The target is the Fe-S cluster assembly iron-binding protein IscA from Pseudonocardiaceae.

Target sequence: MTARRAPEGRTVLDIDETAISAIKELTDAAGVAPRGGLRIARTPDQRFDLSIAARPGGDDEVVTSEDGARVFLEPRAAEVLSEKVLDVRTDDDGRFHFGVYPKL

Starting minibinder sequence: MPEEKGYLMRLRIDPEGKDGKRKRATGYLRRSKEDPNESIVTLVDSKGNVLEEKIVPKADDFGELLSTLFNAFIDFFRKLQ

Co-folded model of the target and the binder:
Amino acid sequence: MTARRAPEGRTVLDIDETAISAIKELTDAAGVAPRGGLRIARTPDQRFDLSIAARPGGDDEVVTSEDGARVFLEPRAAEVLSEKVLDVRTDDDGRFHFGVYPKL
Amino acid sequence: MPEEKGYLMRLRIDPEGKDGKRKRATGYLRRSKEDPNESIVTLVDSKGNVLEEKIVPKADDFGELLSTLFNAFIDFFRKLQ
């Protein structure tokens, strides 16, 4: 395999700026800021194990927003969420409505 | 064999620091066995005591699951203030 395409920067979950405050609210509550983040793992039996973690796992993909919010993706979770955007909408009651959408 | 899905999504908040200042809590979101259009959110402490349990509308995709569980934690923490 001698010809290569340019690297693609789109395989990793993208964290929309709207999601930053929601993630920071939990990392602040857990006292793991600024290095901590939301860890997302996909189990072999296809459930989601999430945590507010002080550091990523050894094989995790780390996504950092411009304002320092972090998401740590276990490899299986990174694959399932690849080429997606995580955003959030906050309603008038202060509740968070997360969405995961495909990139273009 | 029993149909065992312990949860669809779990969110653990394990505060940095030791006992006495901040408490670990884990939220479980599972499907109701009594009503397939509902889900059950259970928040537990590190000892397994149920802090809160509530019935919520069924959630299916990742965003809905995360919203439901995240908001359960936020509501719980806001009540403690």

All structures, and every verdict on whether an edit strengthens, weakens or maintains binding, are computed rather than measured.

## Design 1: L11W

Binder Leu11, on the first strand, rests against target Leu50 and Ser51. L11W is predicted to destabilize the complex severely. The tryptophan reaches target Leu26, Leu38, Leu50 and Ile52, but binder Tyr7 loses its hydrogen bond to target Arg47, and binder Ile74 leaves target Phe96. The large ring probably fits only at the expense of the surrounding interface.

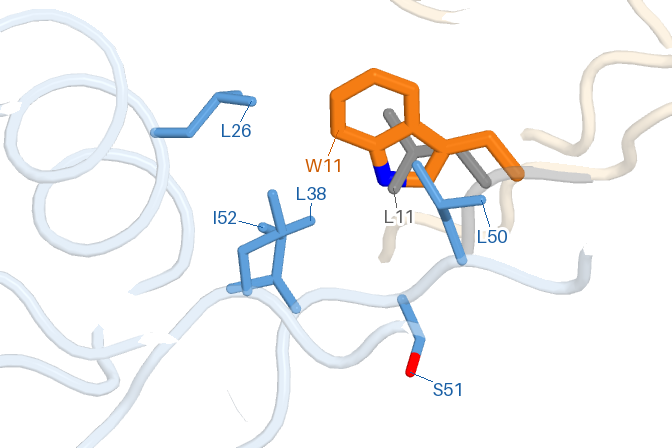
L11W, with the old side chain gray, the new one orange, and target Leu26, Leu38, Leu50, Ser51 and Ile52 blue. Throughout, dashed lines are the polar contacts of just the one model drawn; the text goes by what most predictions agree on, which may be fewer bonds.

## Design 2: L11K

L11K puts a positive charge where the same leucine meets target Leu50 and Ser51. The design comes out far behind the parent sequence in the prediction. Lysine finds no lasting contact and the binder adopts a different pose, likely because burying a charge against this nonpolar surface is costly.

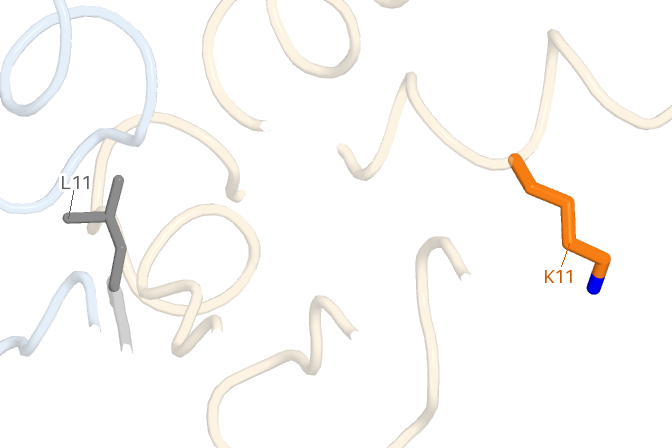
L11K, with the old binder laid onto the new pose and no target residue near enough to draw.

## Design 3: L11T

L11T offers target Leu50 and Ser51 a smaller, partly polar neighbor. A large destabilization is predicted. Threonine retains only Leu50, and although binder Leu66 also picks up that residue, binder Tyr7, Ile13 and Ile74 each lose an interaction. Together, the substitutions suggest that position 11 needs a medium-sized hydrophobic side chain, and leucine stays.

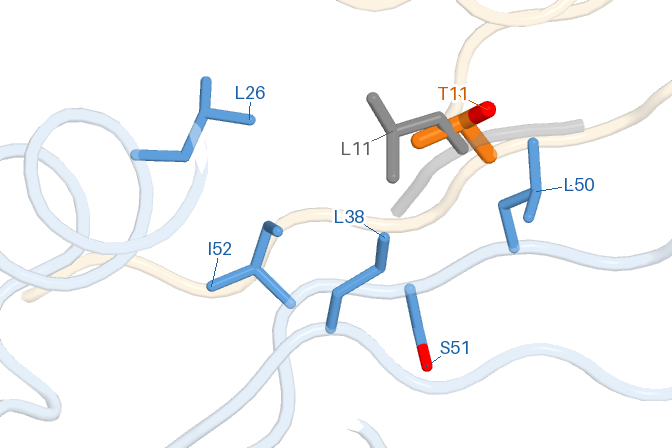
L11T with target Leu26, Leu38, Leu50, Ser51 and Ile52.

## Design 4: G63F

G63F adds a ring to the binder's second helix, where glycine only grazes target Phe98. The prediction puts it level with the parent sequence, so it is not kept. Phenylalanine contacts target Lys84, Leu86, Phe98, Gly99 and Val100, while binder Phe62 loses Val100. The new packing may partly replace existing packing instead of adding to it.

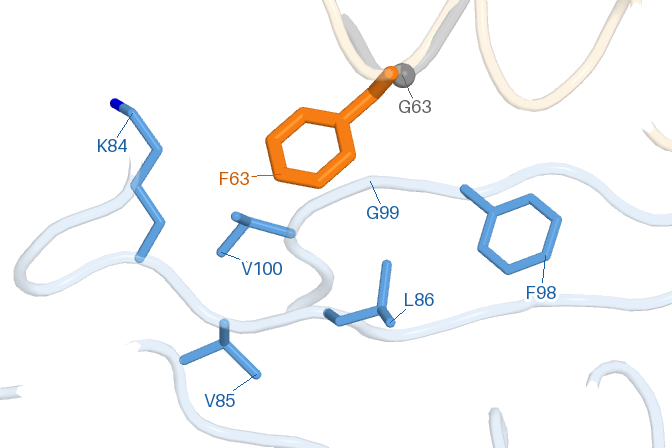
G63F with target Lys84, Val85, Leu86, Phe98, Gly99 and Val100.

## Design 5: D75W

Binder Asp75, on the second helix, forms a salt bridge with target Arg95. D75W leaves predicted stability about the same and is set aside. Tryptophan makes no sustained target contact, so the bridge seems to contribute little, as is common for charge pairs exposed to water.

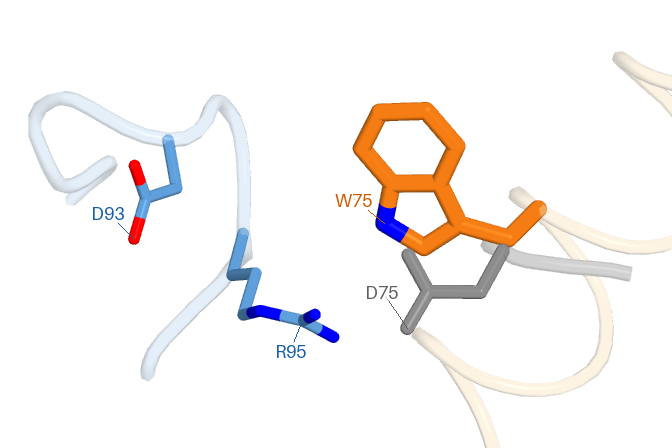
D75W with target Asp93 and Arg95.

## Design 6: L65M

L65M changes a leucine on the binder's second helix that has no consistent target contact. The edit is predicted to stabilize the complex and enters the parent sequence. Methionine brushes target Phe48, while binder Ile74 loses contact with target Phe96. The longer, flexible side chain may settle more easily beside Phe48, though so light a touch is a weak explanation.

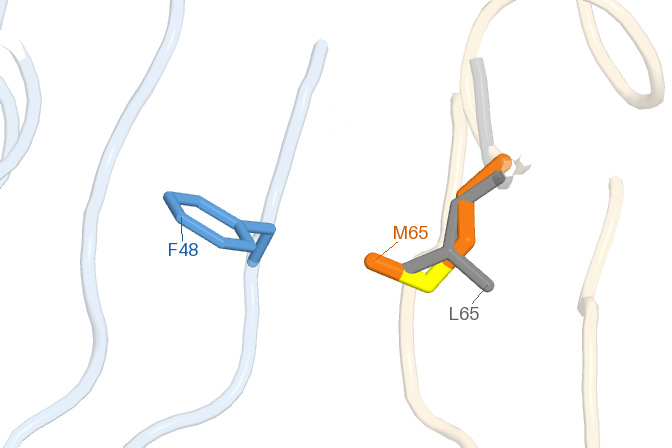
L65M with target Phe48.

## Design 7: M1S

M1S replaces the binder's N-terminal methionine, which does not engage the target. The design ties with the parent sequence in the prediction, and Met1 remains. Serine is equally unengaged, consistent with a terminus that has little role in the interface.

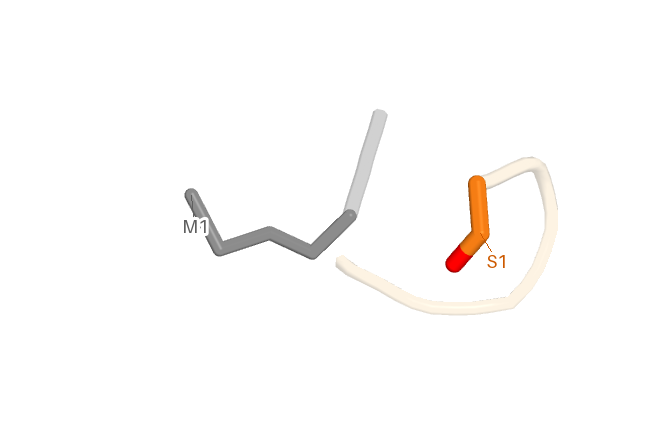
M1S, with no target residue near enough to draw.

## Design 8: E3W

Binder Glu3, in the first helix, has no regular partner on the target. E3W comes out ahead in the prediction and is carried forward alongside L65M. Tryptophan has no partner either, but target Arg47 now hydrogen-bonds to the backbone of binder Lys5 instead of to binder Tyr7. The N-terminal segment may be repositioned, since no direct contact explains the gain.

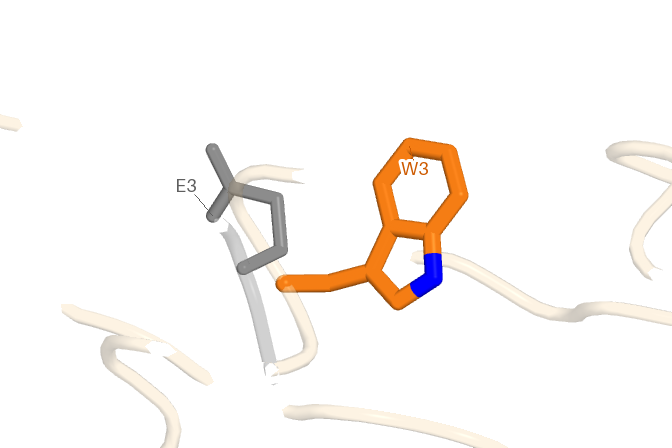
E3W, with no target residue within drawing range.

## Design 9: F77I

Near the end of the second helix, binder Phe77 lies against target Leu26, Ala29 and Ala30. F77I is predicted to be roughly neutral and is not adopted. Isoleucine holds none of these contacts, and binder Phe70 loses target Ile23. The ring's packing at this edge of the site appears dispensable.

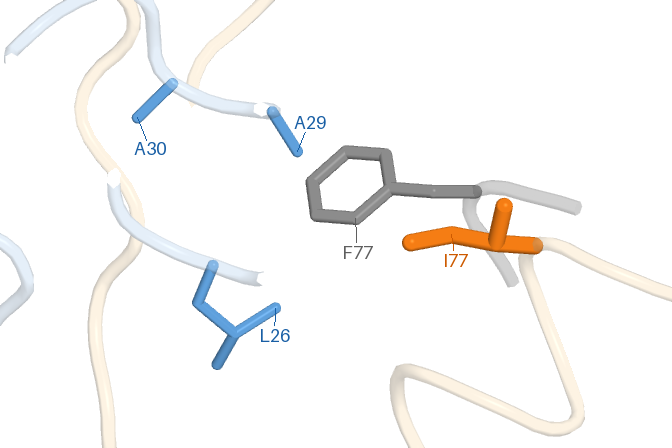
F77I with target Leu26, Ala29 and Ala30.

## Design 10: E64I

E64I removes a charge from the binder's second helix, where glutamate lightly touches target Phe98. The prediction places it behind the parent sequence, so Glu64 stays. Isoleucine touches Phe98 just as lightly. Binder Leu11 gains target Ile52, but binder Ile13, Phe62 and Met65 lose target Leu26, Leu81 and Phe48, respectively. A β-branched residue may suit this helical position less well and disturb packing indirectly.

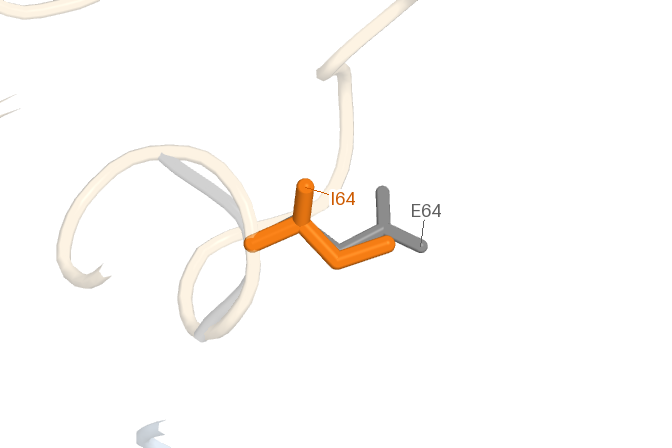
E64I, with no target residue close enough to show.

## Design 11: F77L

F77L substitutes leucine for the binder ring that meets target Leu26, Ala29 and Ala30. Predicted stability is essentially unchanged, and the parent sequence keeps Phe77. Leucine only skims Leu26 and Ala29. As with isoleucine, reduced contact carries no evident cost, suggesting that an aromatic residue is optional here.

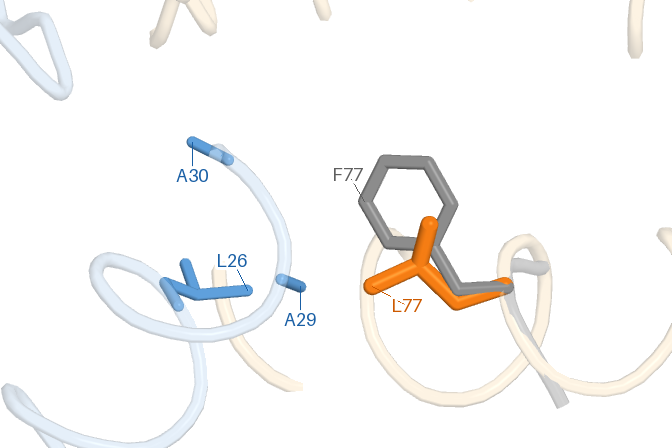
F77L with target Leu26, Ala29 and Ala30.

## Design 12: R12P

Binder Arg12 pairs the first strand with the target through backbone hydrogen bonds to target Leu50 and Ile52. R12P is predicted to destabilize the complex greatly and is dropped. Both bonds disappear and the pose shifts. Binder Lys5 and Tyr7 lose their hydrogen bonds to target Arg47 and Asp49, and binder Lys54 approaches the like-charged target Arg95. Proline lacks an amide hydrogen and restricts the backbone, which probably disrupts the strand pairing.

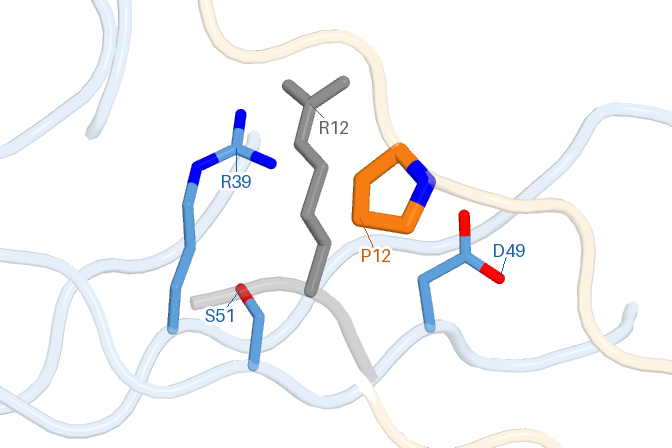
R12P with target Arg39, Asp49 and Ser51, the old binder laid onto the new pose.

## Design 13: R12V

R12V places valine at the same position, whose backbone bonds to target Leu50 and Ile52. This design comes out even in the prediction, and Arg12 is retained. Valine preserves both bonds and adds contact with target Ser51, with some packing exchanged elsewhere. Set beside proline, it suggests that the backbone matters more here than the arginine side chain.

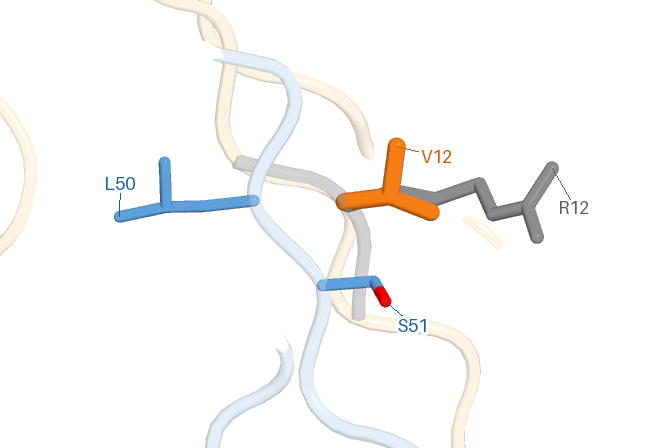
R12V with target Leu50 and Ser51.

## Design 14: E16K

E16K reverses a charge on the binder's first strand, at a residue that just reaches target Ala54 in the parent sequence. No appreciable change in stability is predicted, and the edit is left out. Lysine grazes target Ala29 instead, while binder Phe70, Ile74 and Phe77 lose some contact with the target helix. Neither charge forms a salt bridge to the target, which may explain the indifference.

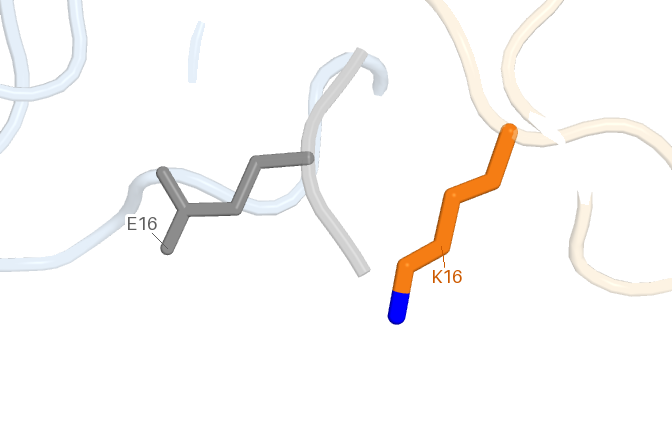
E16K, with the old binder laid onto the new pose and no target residue close enough to show.

## Design 15: F62Y

Binder Phe62, on the second helix, nestles among target Ile40, Phe48, Leu81 and Val100. F62Y adds a hydroxyl to it. The design falls far behind in the prediction, so phenylalanine stays. Tyrosine hydrogen-bonds to target Arg42 but keeps only Phe48 of its hydrophobic neighbors. Strand pairing changes too: binder Leu8 loses its backbone bond to target Phe48, while binder Asp14 gains one to target Ile52. The hydroxyl probably suits the nonpolar pocket poorly and draws the ring toward a polar partner.

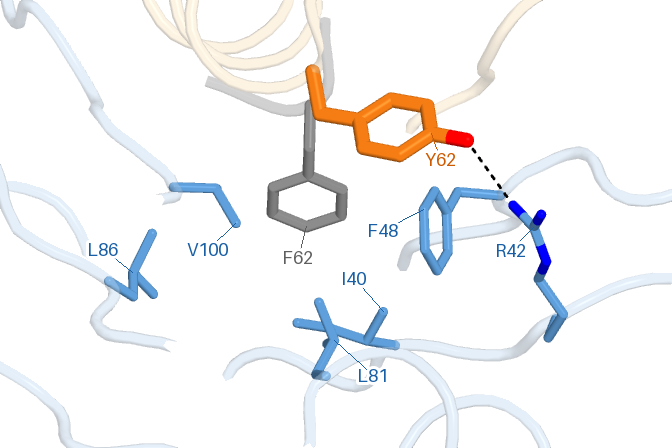
F62Y with target Ile40, Arg42, Phe48, Leu81, Leu86 and Val100.

## Design 16: P15Y

Binder Pro15, late in the first strand, sits against target Val32. P15Y is predicted to stabilize the complex and is kept. Tyrosine makes only glancing contact with target Ala29, while binder Met65 and Phe77 lose target Phe48 and Ala30, respectively. These contacts do not explain the improvement, though removing proline may relax the strand's backbone.

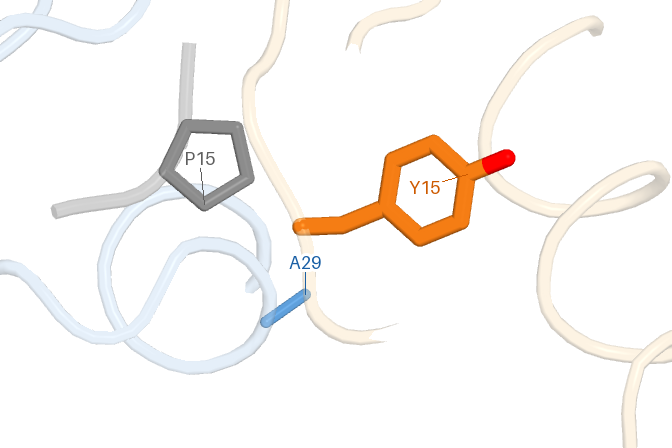
P15Y with target Ala29, the old binder laid onto the new pose.

## Overall best sequence

The best design combines E3W, P15Y and L65M. It comes out far ahead of the starting sequence in the prediction, with a confidently modelled interface.

Final sequence: MPWEKGYLMRLRIDYEGKDGKRKRATGYLRRSKEDPNESIVTLVDSKGNVLEEKIVPKADDFGEMLSTLFNAFIDFFRKLQ

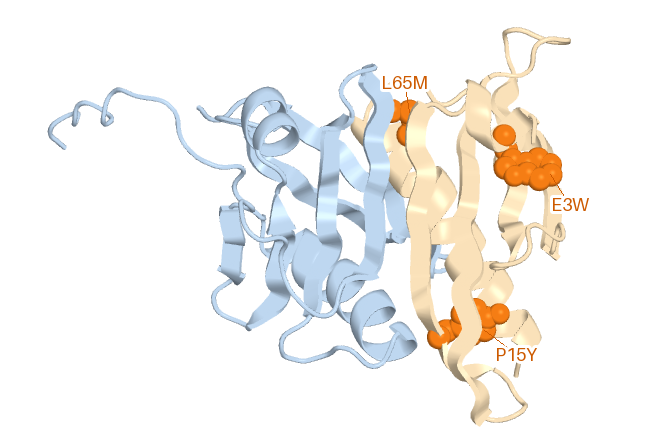
The whole final complex, with the target pale blue, the binder pale orange and side chains that differ from the start as orange spheres.

## What IscA wants from a binder

The predictions favor a strand whose backbone at binder positions 8, 10 and 12 pairs with target Phe48, Leu50 and Ile52. Hydrophobic binder Met9, Leu11 and Ile13 line this strand, while binder Tyr7 and Arg10 make polar contacts with target Asp49. Position 11 does best with leucine, and position 12 accepts arginine or valine.

Alongside the strand, the models favor a helix that seats Phe62 in the pocket of target Ile40, Phe48, Leu81 and Val100. Binder Leu66, Phe70 and Ile74 cover nonpolar surface around target Leu26, Phe96 and Phe98, and binder Ser67 and Asn71 hydrogen-bond to the target backbone, though none of these is varied here. Binder Trp3, Tyr15 and Met65 are preferred despite little direct contact, while positions 1, 16, 63, 75 and 77 tolerate the edits tried.

The predictions argue against a bulky, charged or small polar residue at binder position 11, proline at 12, a ring hydroxyl at 62 and isoleucine at 64.